Engineer: The target is a land-plant arsenate reductase (glutathione/glutaredoxin): MARRGVSYVSAAQLVSMARDPRVAIVDVRDEERSYDGHIAGSHHYASDTFTERMPDLAQATGAKETLVFHCALSKVRGPSCAQMFHDYLSEAKEDSGVKNIMVLERGFNGWELSGRPVCRCKDTPCKGVCS

The starting design is an 82-residue minibinder: SEPPVTEEDLDEYVERFRRLDPSATEEQLEEIRRLGLEIIRLGASDETLRRMRAYLEAAMDDGMEDGIPMLRRILEEVRRAQ

Predicted complex (target, then binder):
Amino acid sequence: MARRGVSYVSAAQLVSMARDPRVAIVDVRDEERSYDGHIAGSHHYASDTFTERMPDLAQATGAKETLVFHCALSKVRGPSCAQMFHDYLSEAKEDSGVKNIMVLERGFNGWELSGRPVCRCKDTPCKGVCS
Amino acid sequence: SEPPVTEEDLDEYVERFRRLDPSATEEQLEEIRRLGLEIIRLGASDETLRRMRAYLEAAMDDGMEDGIPMLRRILEEVRRAQ
């Protein structure tokens, strides 16, 4: 389902994009992230508290140009949070610098099933040193 | 930080699914209940029961059909640990 102002990327595309330091990955999974692992470098902004944490996310990603959201499957939580954040930034009077808000197709589960690396560090945010 | 899921909690999740997910079938609800009860009654660790709760909560948002495979994965792990 397409959402206005939000586009989708494949896991393969995200691997390429993540080399750019201006790209941030935002994981909106709730407790399952701690059990299943995560994409290296991803920021955790759980969906159950996402609305209250949007200002913090905007501040934390102020230097970024692209945010890629995902949940477990990117069917509900990921697209919903991406759209909320898109609308939040559009209504903000400050320029955040973010130009693209995207969703990872098939979420974390698709990432893992495609054989891509999974990080299990406890850092917040993940420092991306899982290789 | 959530507590381990209990049999009573599992009954409550099943009723929440029935009430809140209009696509939920009785077969799916019974499968979740069956899988969850077996995991609990096989003596899964508190860590595993917290993991099960996390999957049930995720399925409340994502849809119950996606929770069933995750519970099957837990059950297989618990059986192997026997």
């Amino acid at each position: 389902m397409a959402r206005r102002g939000v586009s989708y990327v494949s896991a393969a595309q995200l691997v390429s994009m993540a080399r750019d330091p201006r790209v941030a990955i935002v994981d909106v999974r709730d407790e399952e992230r701690s059990y299943d692992g995560h994409i290296a470098g991803s920021h955790h902004y759980a969906s159950d508290t996402f609305t209250e944490r949007m200002p913090d996310l905007a501040q934390a990603t102020g230097a970024k140009e692209t945010l890629v959201f995902h949940c477990a499957l990117s069917k509900v939580r990921g697209p919903s949070c991406a759209q909320m954040f898109h609308d939040y930034l559009s209504e903000a009077k400050e320029d955040s610098g973010v130009k693209n808000i995207m969703v990872l197709e098939r979420g974390f589960n698709g990432w893992e099933l495609s054989g891509r690396p999974v990080c299990r560090c406890k850092d917040t945010p993940c420092k991306g040193v899982c290789s | 930080s959530e507590p381990p899921v209990t049999e009573e909690d599992l009954d409550e999740y099943v009723e929440r699914f029935r009430r809140l997910d209009p696509s939920a079938t009785e077969e799916q609800l019974e499968e979740i209940r069956r899988l969850g009860l077996e995991i609990i009654r096989l003596g899964a660790s508190d860590e595993t029961l917290r993991r099960m709760r996390a999957y049930l909560e995720a399925a409340m948002d994502d849809g119950m059909e996606d929770g069933i495979p995750m519970l099957r994965r837990i059950l297989e792990e618990v059986r192997r640990a026997q």

Where do they meet?

Analyst: The site combines the target's acidic Asp30, Glu31, Glu32 and Asp36 with its Tyr35, Leu73 and basic Lys75 and Arg77. On binder helix 3, Arg51 and Ala54 rest against target Tyr35, and Tyr55 hydrogen-bonds to target Asp36. Binder Asp62 forms a salt bridge with target Arg77, while Glu65 and Asp66 on binder helix 4 pair with target Lys75. All structures and binding effects here come from computation rather than measurement.

Engineer: Tell me whether the binder's A58K variant gains or loses affinity.

Analyst: It loses predicted affinity. Binder Ala58, on helix 3, just grazes target Glu32 and Arg77. With lysine, no reliable complex emerges, perhaps because a long, positive side chain fits poorly beside that arginine.

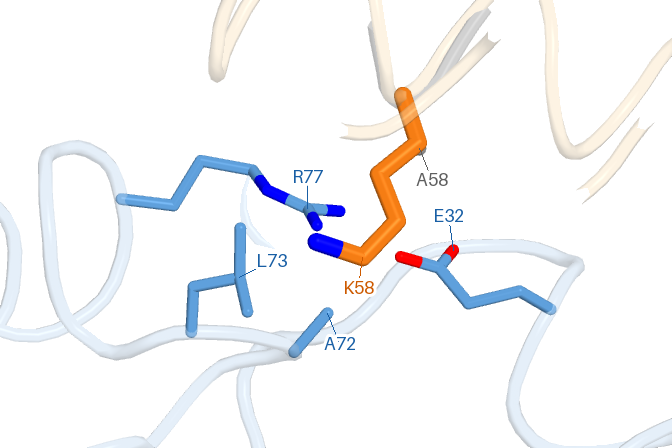
A58K is overlaid on the earlier pose near target Glu32 and Arg77, with the old side chain gray, the new one orange and target residues blue. The close-ups each come from a single predicted structure, whose polar contacts are dashed; the text goes by what most predictions agree on, which may be fewer bonds.

Engineer: Which direction does binding move with R51I?

Analyst: Downward, in the prediction. Binder Arg51 lies against target Tyr35, and isoleucine leaves the binder's placement uncertain. A short, branched side chain may cover the ring less well.

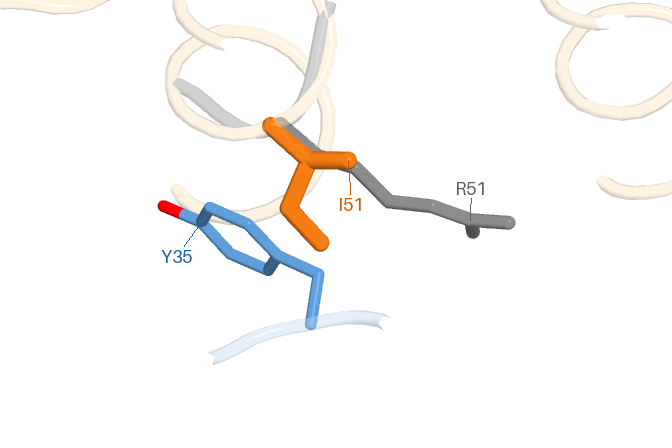
R51I is overlaid on the earlier pose beside target Tyr35.

Engineer: True or false: S1Y makes this a weaker binder.

Analyst: True, it is predicted to weaken. Ser1, in the binder's opening loop, has no lasting target contact, yet the tyrosine variant has no dependable pose. The contacts don't explain this.

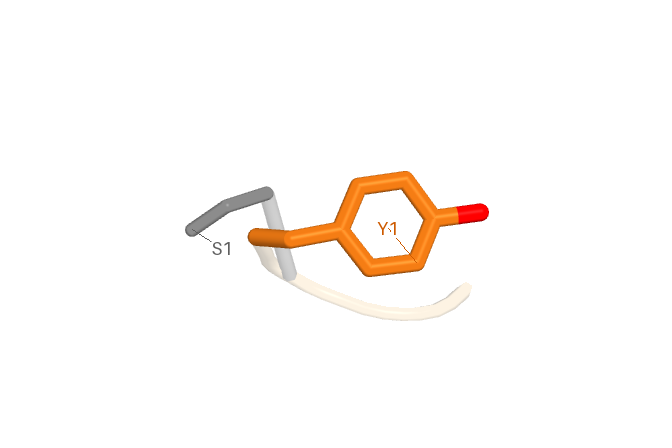
S1Y is shown with no target residue near enough to draw.

Engineer: Is binding preserved in the E47K+A58Q variant?

Analyst: No, predicted binding is reduced. On binder helix 3, Glu47 brushes target Tyr35, and Ala58 brushes target Glu32 and Arg77. The variant has no clear binding mode, and either mutation could be responsible.

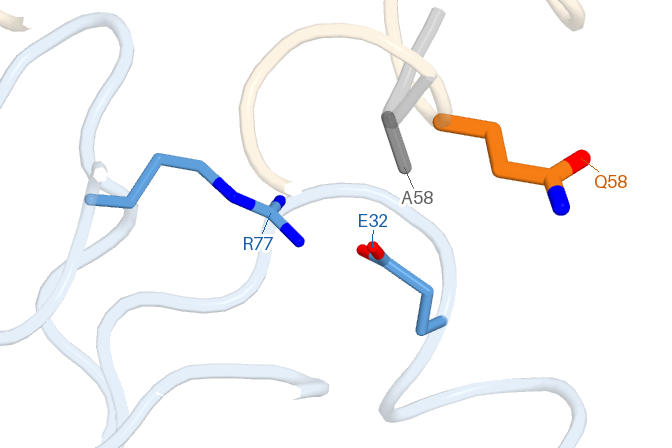
A58Q is shown with target Glu32 and Arg77.

Engineer: How would you describe the impact of R51A+E65D?

Analyst: Negative, the prediction suggests, with no trustworthy pose. Trimming binder Arg51 probably sacrifices packing on target Tyr35, and shortening binder Glu65 may strain its salt bridge to target Lys75. Their effects can't be separated.

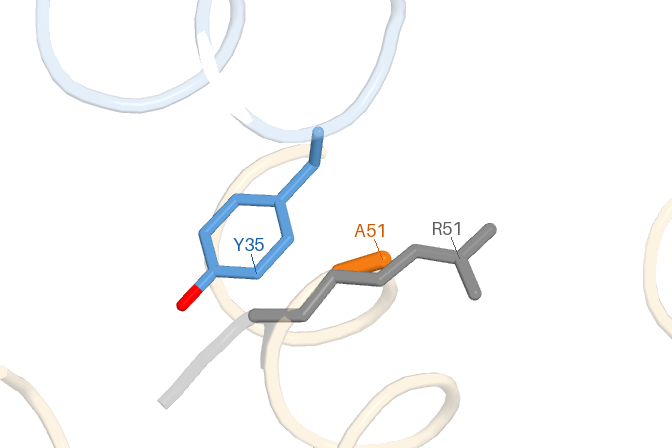
R51A is shown with target Tyr35.

Engineer: Does A54K+E65K reduce affinity?

Analyst: Yes, it reduces computed affinity and leaves the docking uncertain. Lysine may crowd the spot where binder Ala54 meets target Glu31 and Tyr35, while binder Lys65 could repel target Lys75, the glutamate's former partner. The starting design remains the incumbent, the best so far.

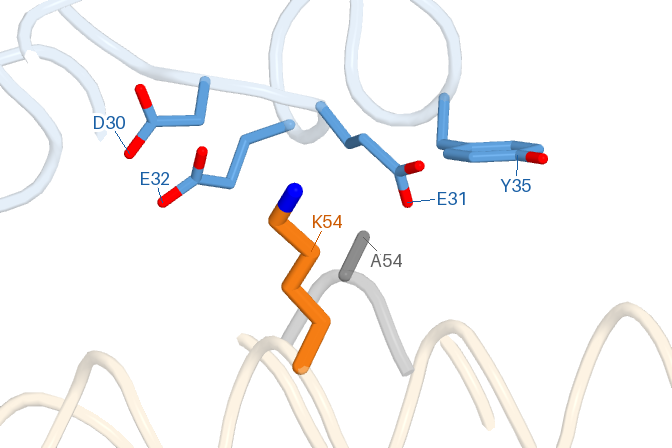
A54K is shown with target Asp30, Glu31, Glu32 and Tyr35.

Engineer: Does the D61F variant gain or lose affinity?

Analyst: It gains predicted affinity and becomes the incumbent. Binder Asp61, on helix 3, touches target Arg77 but sits near the like charge of target Asp30. Phenylalanine packs against target Val76 and Arg77, plausibly trading repulsion for nonpolar contact. Binder Asp62 also gains contact with target Leu73 and a backbone hydrogen bond to target Lys75, although binder Glu65 loses its salt bridge.

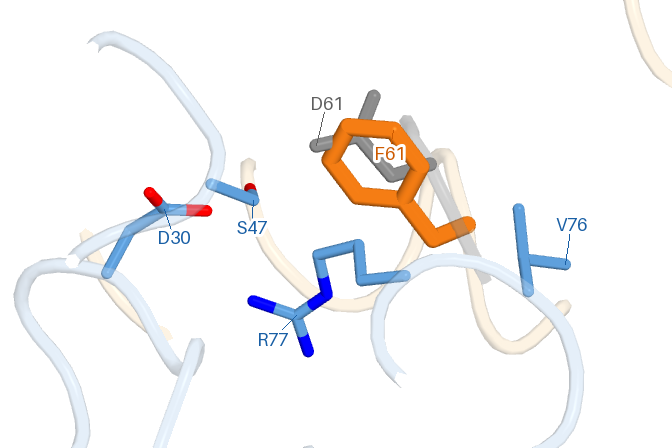
D61F is shown with target Asp30, Val76 and Arg77.

Engineer: Which way does binding move with A58I?

Analyst: Sharply downward, as modelled. Binder Ala58's light touch on target Glu32 and Arg77 gives way to an unresolved complex. Branched isoleucine may need more room than exists there.

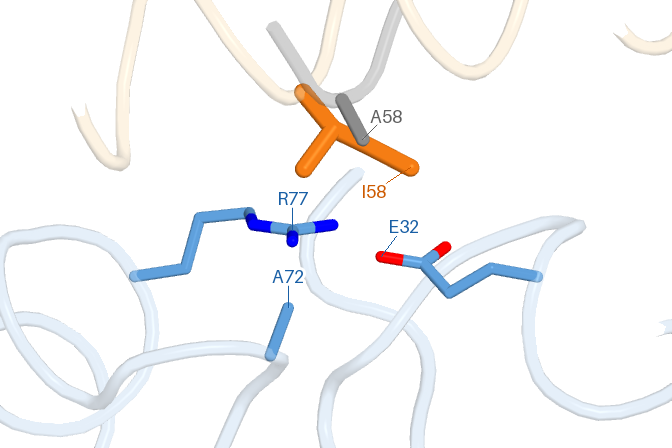
A58I is shown with target Glu32, Ala72 and Arg77.

Engineer: True or false: A58S weakens binding.

Analyst: True, predicted binding is far weaker, with no settled pose. Serine is barely larger than alanine, so bulk can't be the whole explanation. Burying a hydroxyl by target Glu32 and Arg77 may be costly, or serine may support the helix less well.

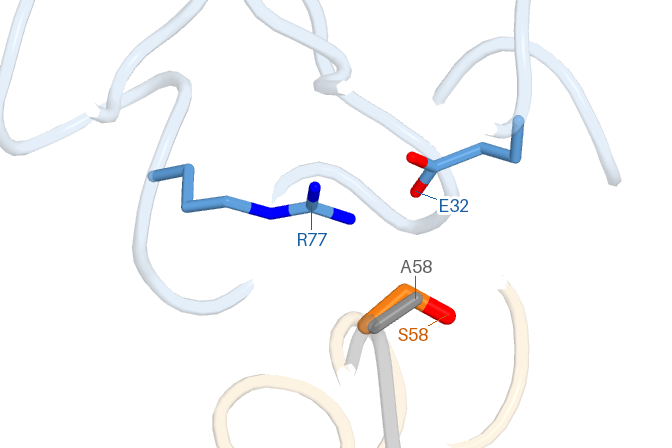
A58S is shown with target Glu32 and Arg77.

Engineer: Is binding preserved with A58Q alone?

Analyst: No, computed binding is greatly reduced, and no reliable placement remains. Glutamine is therefore harmful here without E47K. The space by target Glu32 and Arg77 seems to suit something both small and nonpolar.

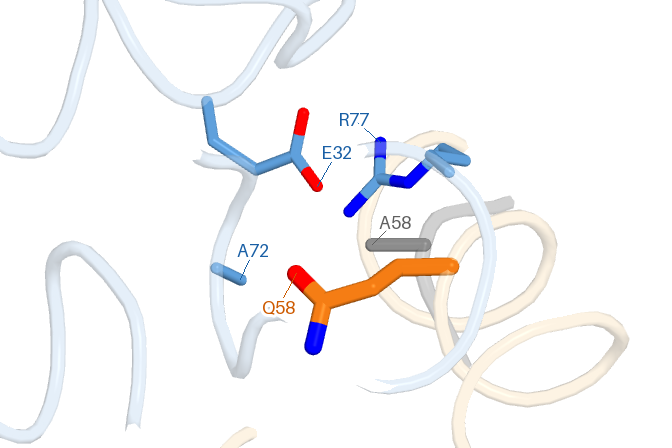
A58Q is shown with target Glu32, Ala72 and Arg77.

Engineer: What is the impact of M70K?

Analyst: Strongly positive in the prediction, so it joins D61F in the incumbent. Binder Met70, on helix 4, hardly reaches target Asp36, whereas lysine forms a salt bridge with it, likely anchoring this acidic edge. Binder Glu47 now packs against and hydrogen-bonds to target Tyr35, and binder Ala58 settles onto target Glu32. Binder Asp66 loses contact with target Leu73.

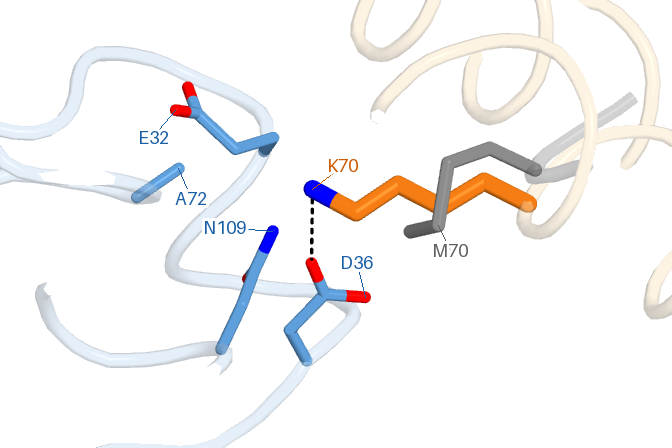
M70K is shown with target Glu32, Asp36, Ala72 and Asn109.

Engineer: Does E2L+E57K reduce affinity?

Analyst: No, it raises predicted affinity, and both mutations enter the incumbent. Neither glutamate has a steady target contact. Now binder Leu2, in the opening loop, leans on target Glu31, while Lys57 on binder helix 3 packs against target Asp30 and Glu31 and forms salt bridges with target Glu31 and Asp48. Charge pairing plausibly helps, but neither mutation can take sole credit.

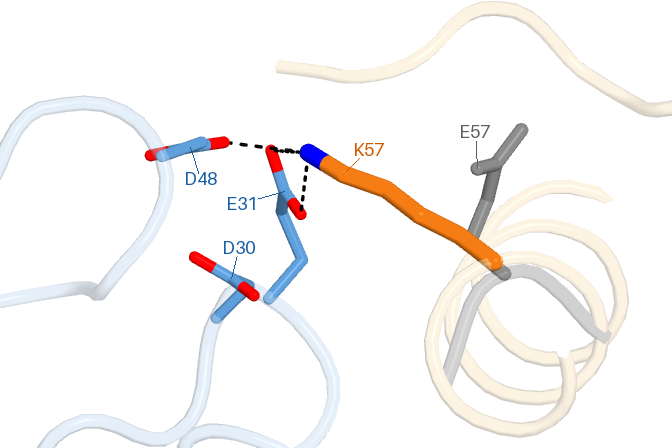
E57K is shown with target Asp30, Glu31 and Asp48.

Engineer: Tell me whether D66M gains or loses affinity.

Analyst: Neither; computed affinity is about unchanged, and the incumbent stays. Binder Asp66 hydrogen-bonds to target Asn109, while methionine lies against target Leu73 instead. Binder Lys57 loses contact with target Asp30, but binder Asp62 escapes the like charge of target Glu32. These trades may cancel.

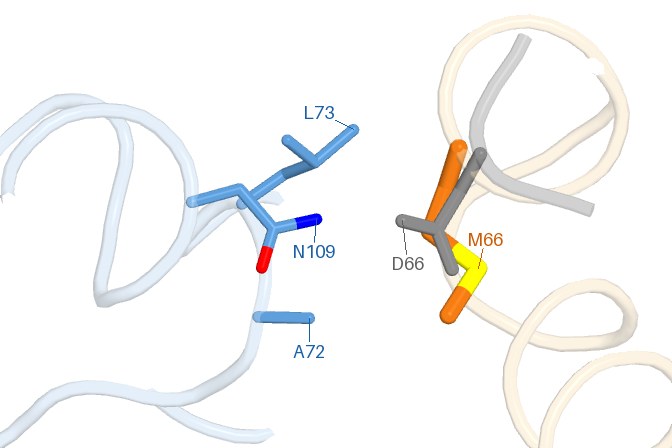
D66M is shown with target Ala72, Leu73 and Asn109.

Engineer: Which direction does binding move with L2K+D62R?

Analyst: Steeply downward in the prediction, with no credible pose. Binder Leu2 contacts target Glu31. Binder Asp62, although near target Glu32, touches target Leu73, hydrogen-bonds to target Lys75 and pairs with target Arg77. Reversing its charge probably repels that basic patch, though L2K may contribute.

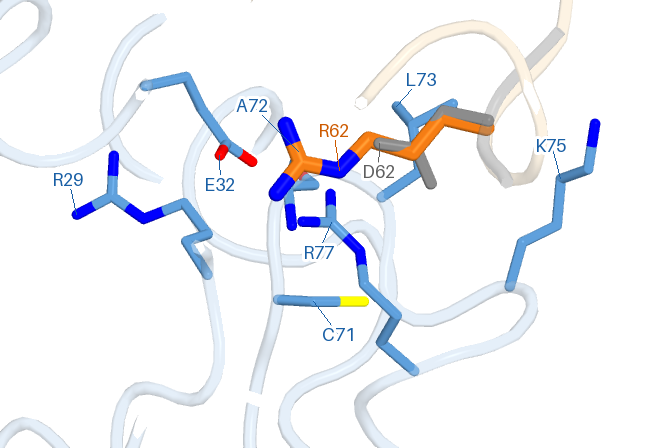
D62R is overlaid on the earlier pose near target Glu32, Leu73, Lys75 and Arg77.

Engineer: True or false: L2R makes the binder weaker.

Analyst: True, modelled binding weakens. Arginine keeps leucine's contact with target Glu31 and adds a salt bridge, but binder Lys57 stops packing against that glutamate. The two positive side chains may compete for one partner, so an extra salt bridge need not help.

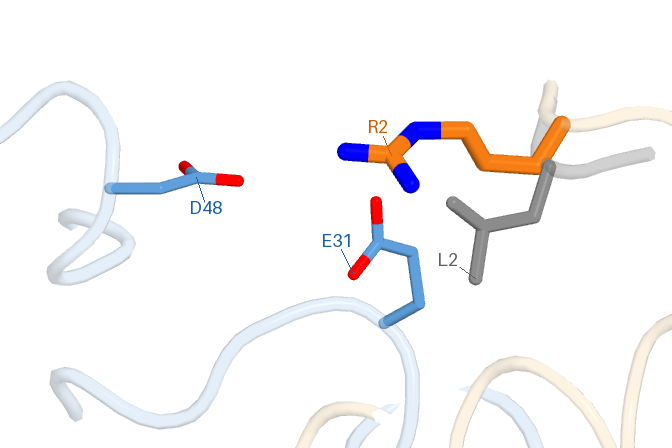
L2R is shown with target Glu31 and Asp48.

Engineer: Is binding preserved in the R51D variant?

Analyst: No, it is predicted to fall greatly, and the complex is ill-defined. Aspartate probably can't reproduce binder Arg51's reach across target Tyr35, and it brings negative charge toward an acidic target helix.

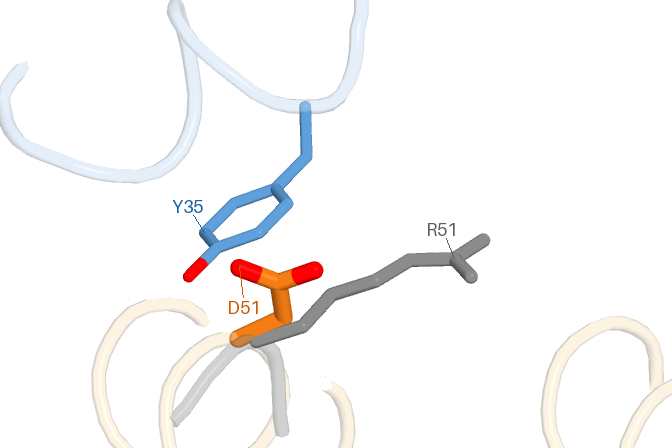
R51D is overlaid on the earlier pose beside target Tyr35.

Engineer: How would you describe the impact of A54Y+F61W?

Analyst: Negative, as computed. Binder Trp61 keeps phenylalanine's contacts with target Val76 and Arg77. Binder Tyr54 keeps target Glu31 and Tyr35 but loses alanine's contact with target Glu32. Although binder Tyr55 gains target Tyr35, binder Leu2 stops packing against target Glu31, and binder Lys57 against target Asp30 and Glu31. Either larger ring might nudge the binder outward.

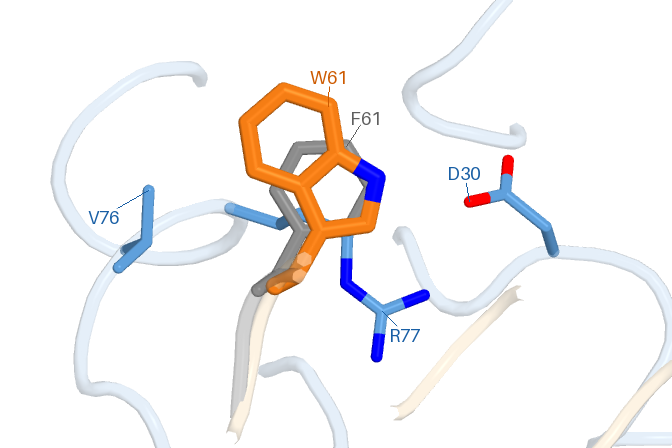
F61W is shown with target Asp30, Val76 and Arg77.

Engineer: Does A54I+G63P reduce affinity?

Analyst: Yes, predicted affinity drops a long way. Isoleucine retains alanine's contacts with target Glu31, Glu32 and Tyr35. Proline, in a binder loop, reaches target Lys75 where glycine has no steady contact. Yet binder Leu2 and Lys57 lose the same packing as in the previous variant. Added bulk or a stiffened loop could be responsible.

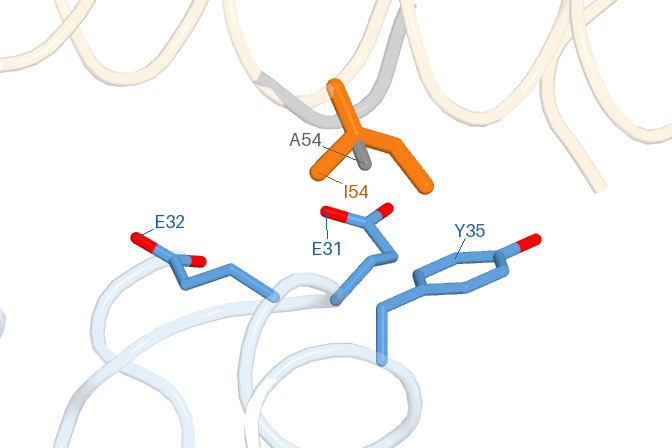
A54I is shown with target Glu31, Glu32 and Tyr35.

Engineer: Does the A54S variant gain or lose affinity?

Analyst: Neither; predicted affinity barely shifts, so the incumbent stands. Serine keeps the contacts with target Glu31, Glu32 and Tyr35, and only binder Lys57's packing against target Asp30 goes. Small size may matter more than polarity here.

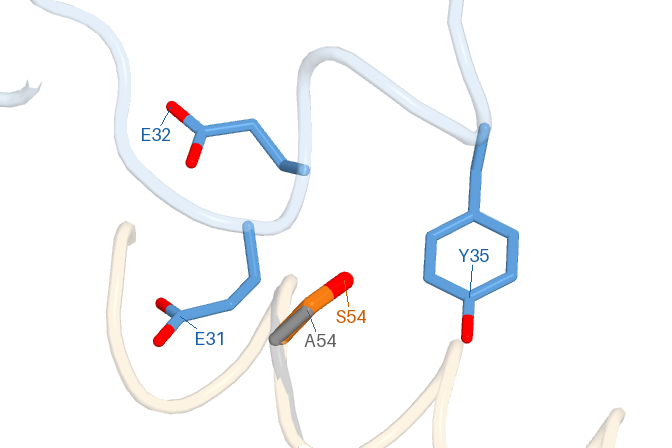
A54S is shown with target Glu31, Glu32 and Tyr35.

Engineer: Which design ranks highest overall?

Analyst: The one carrying E2L+E57K+D61F+M70K, which has a confidently modelled interface and is predicted to bind far better than the start: SLPPVTEEDLDEYVERFRRLDPSATEEQLEEIRRLGLEIIRLGASDETLRRMRAYLKAAMFDGMEDGIPKLRRILEEVRRAQ

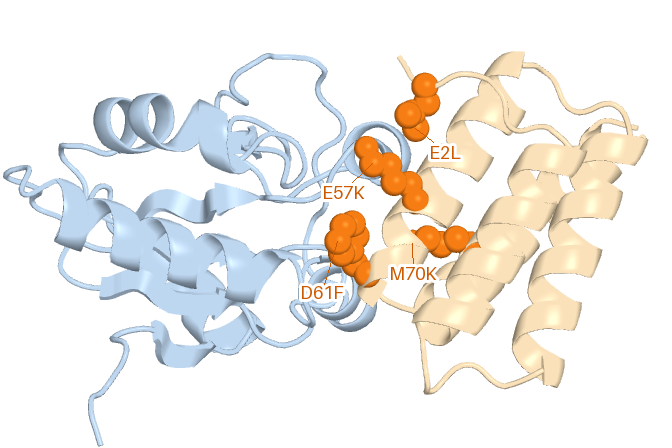
The final complex shows the target in pale blue and the binder in pale orange, with side chains that differ from the start as orange spheres.

Engineer: What does this target want from a binder?

Analyst: The predictions favor a close-fitting helix with charges matched locally. Binder Lys70 pairs with target Asp36, binder Lys57 with target Glu31 and Asp48, and binder Asp62 with target Arg77. For packing, they favor binder Phe61 against target Val76 and Arg77, the long binder Arg51 over target Tyr35, and binder Leu2 beside target Glu31. Binder Glu47 and Tyr55 add hydrogen bonds to target Tyr35 and Asp36, respectively.

They also favor alanine at binder position 58 and alanine or serine at 54, while 66 accepts aspartate or methionine. They argue against larger or polar residues at 58, shorter ones at 51, aspartate at 61 and positive charge at 2. Bulk at 54, arginine at 62 and proline at 63 look unfavorable too, though that evidence comes only from paired mutations.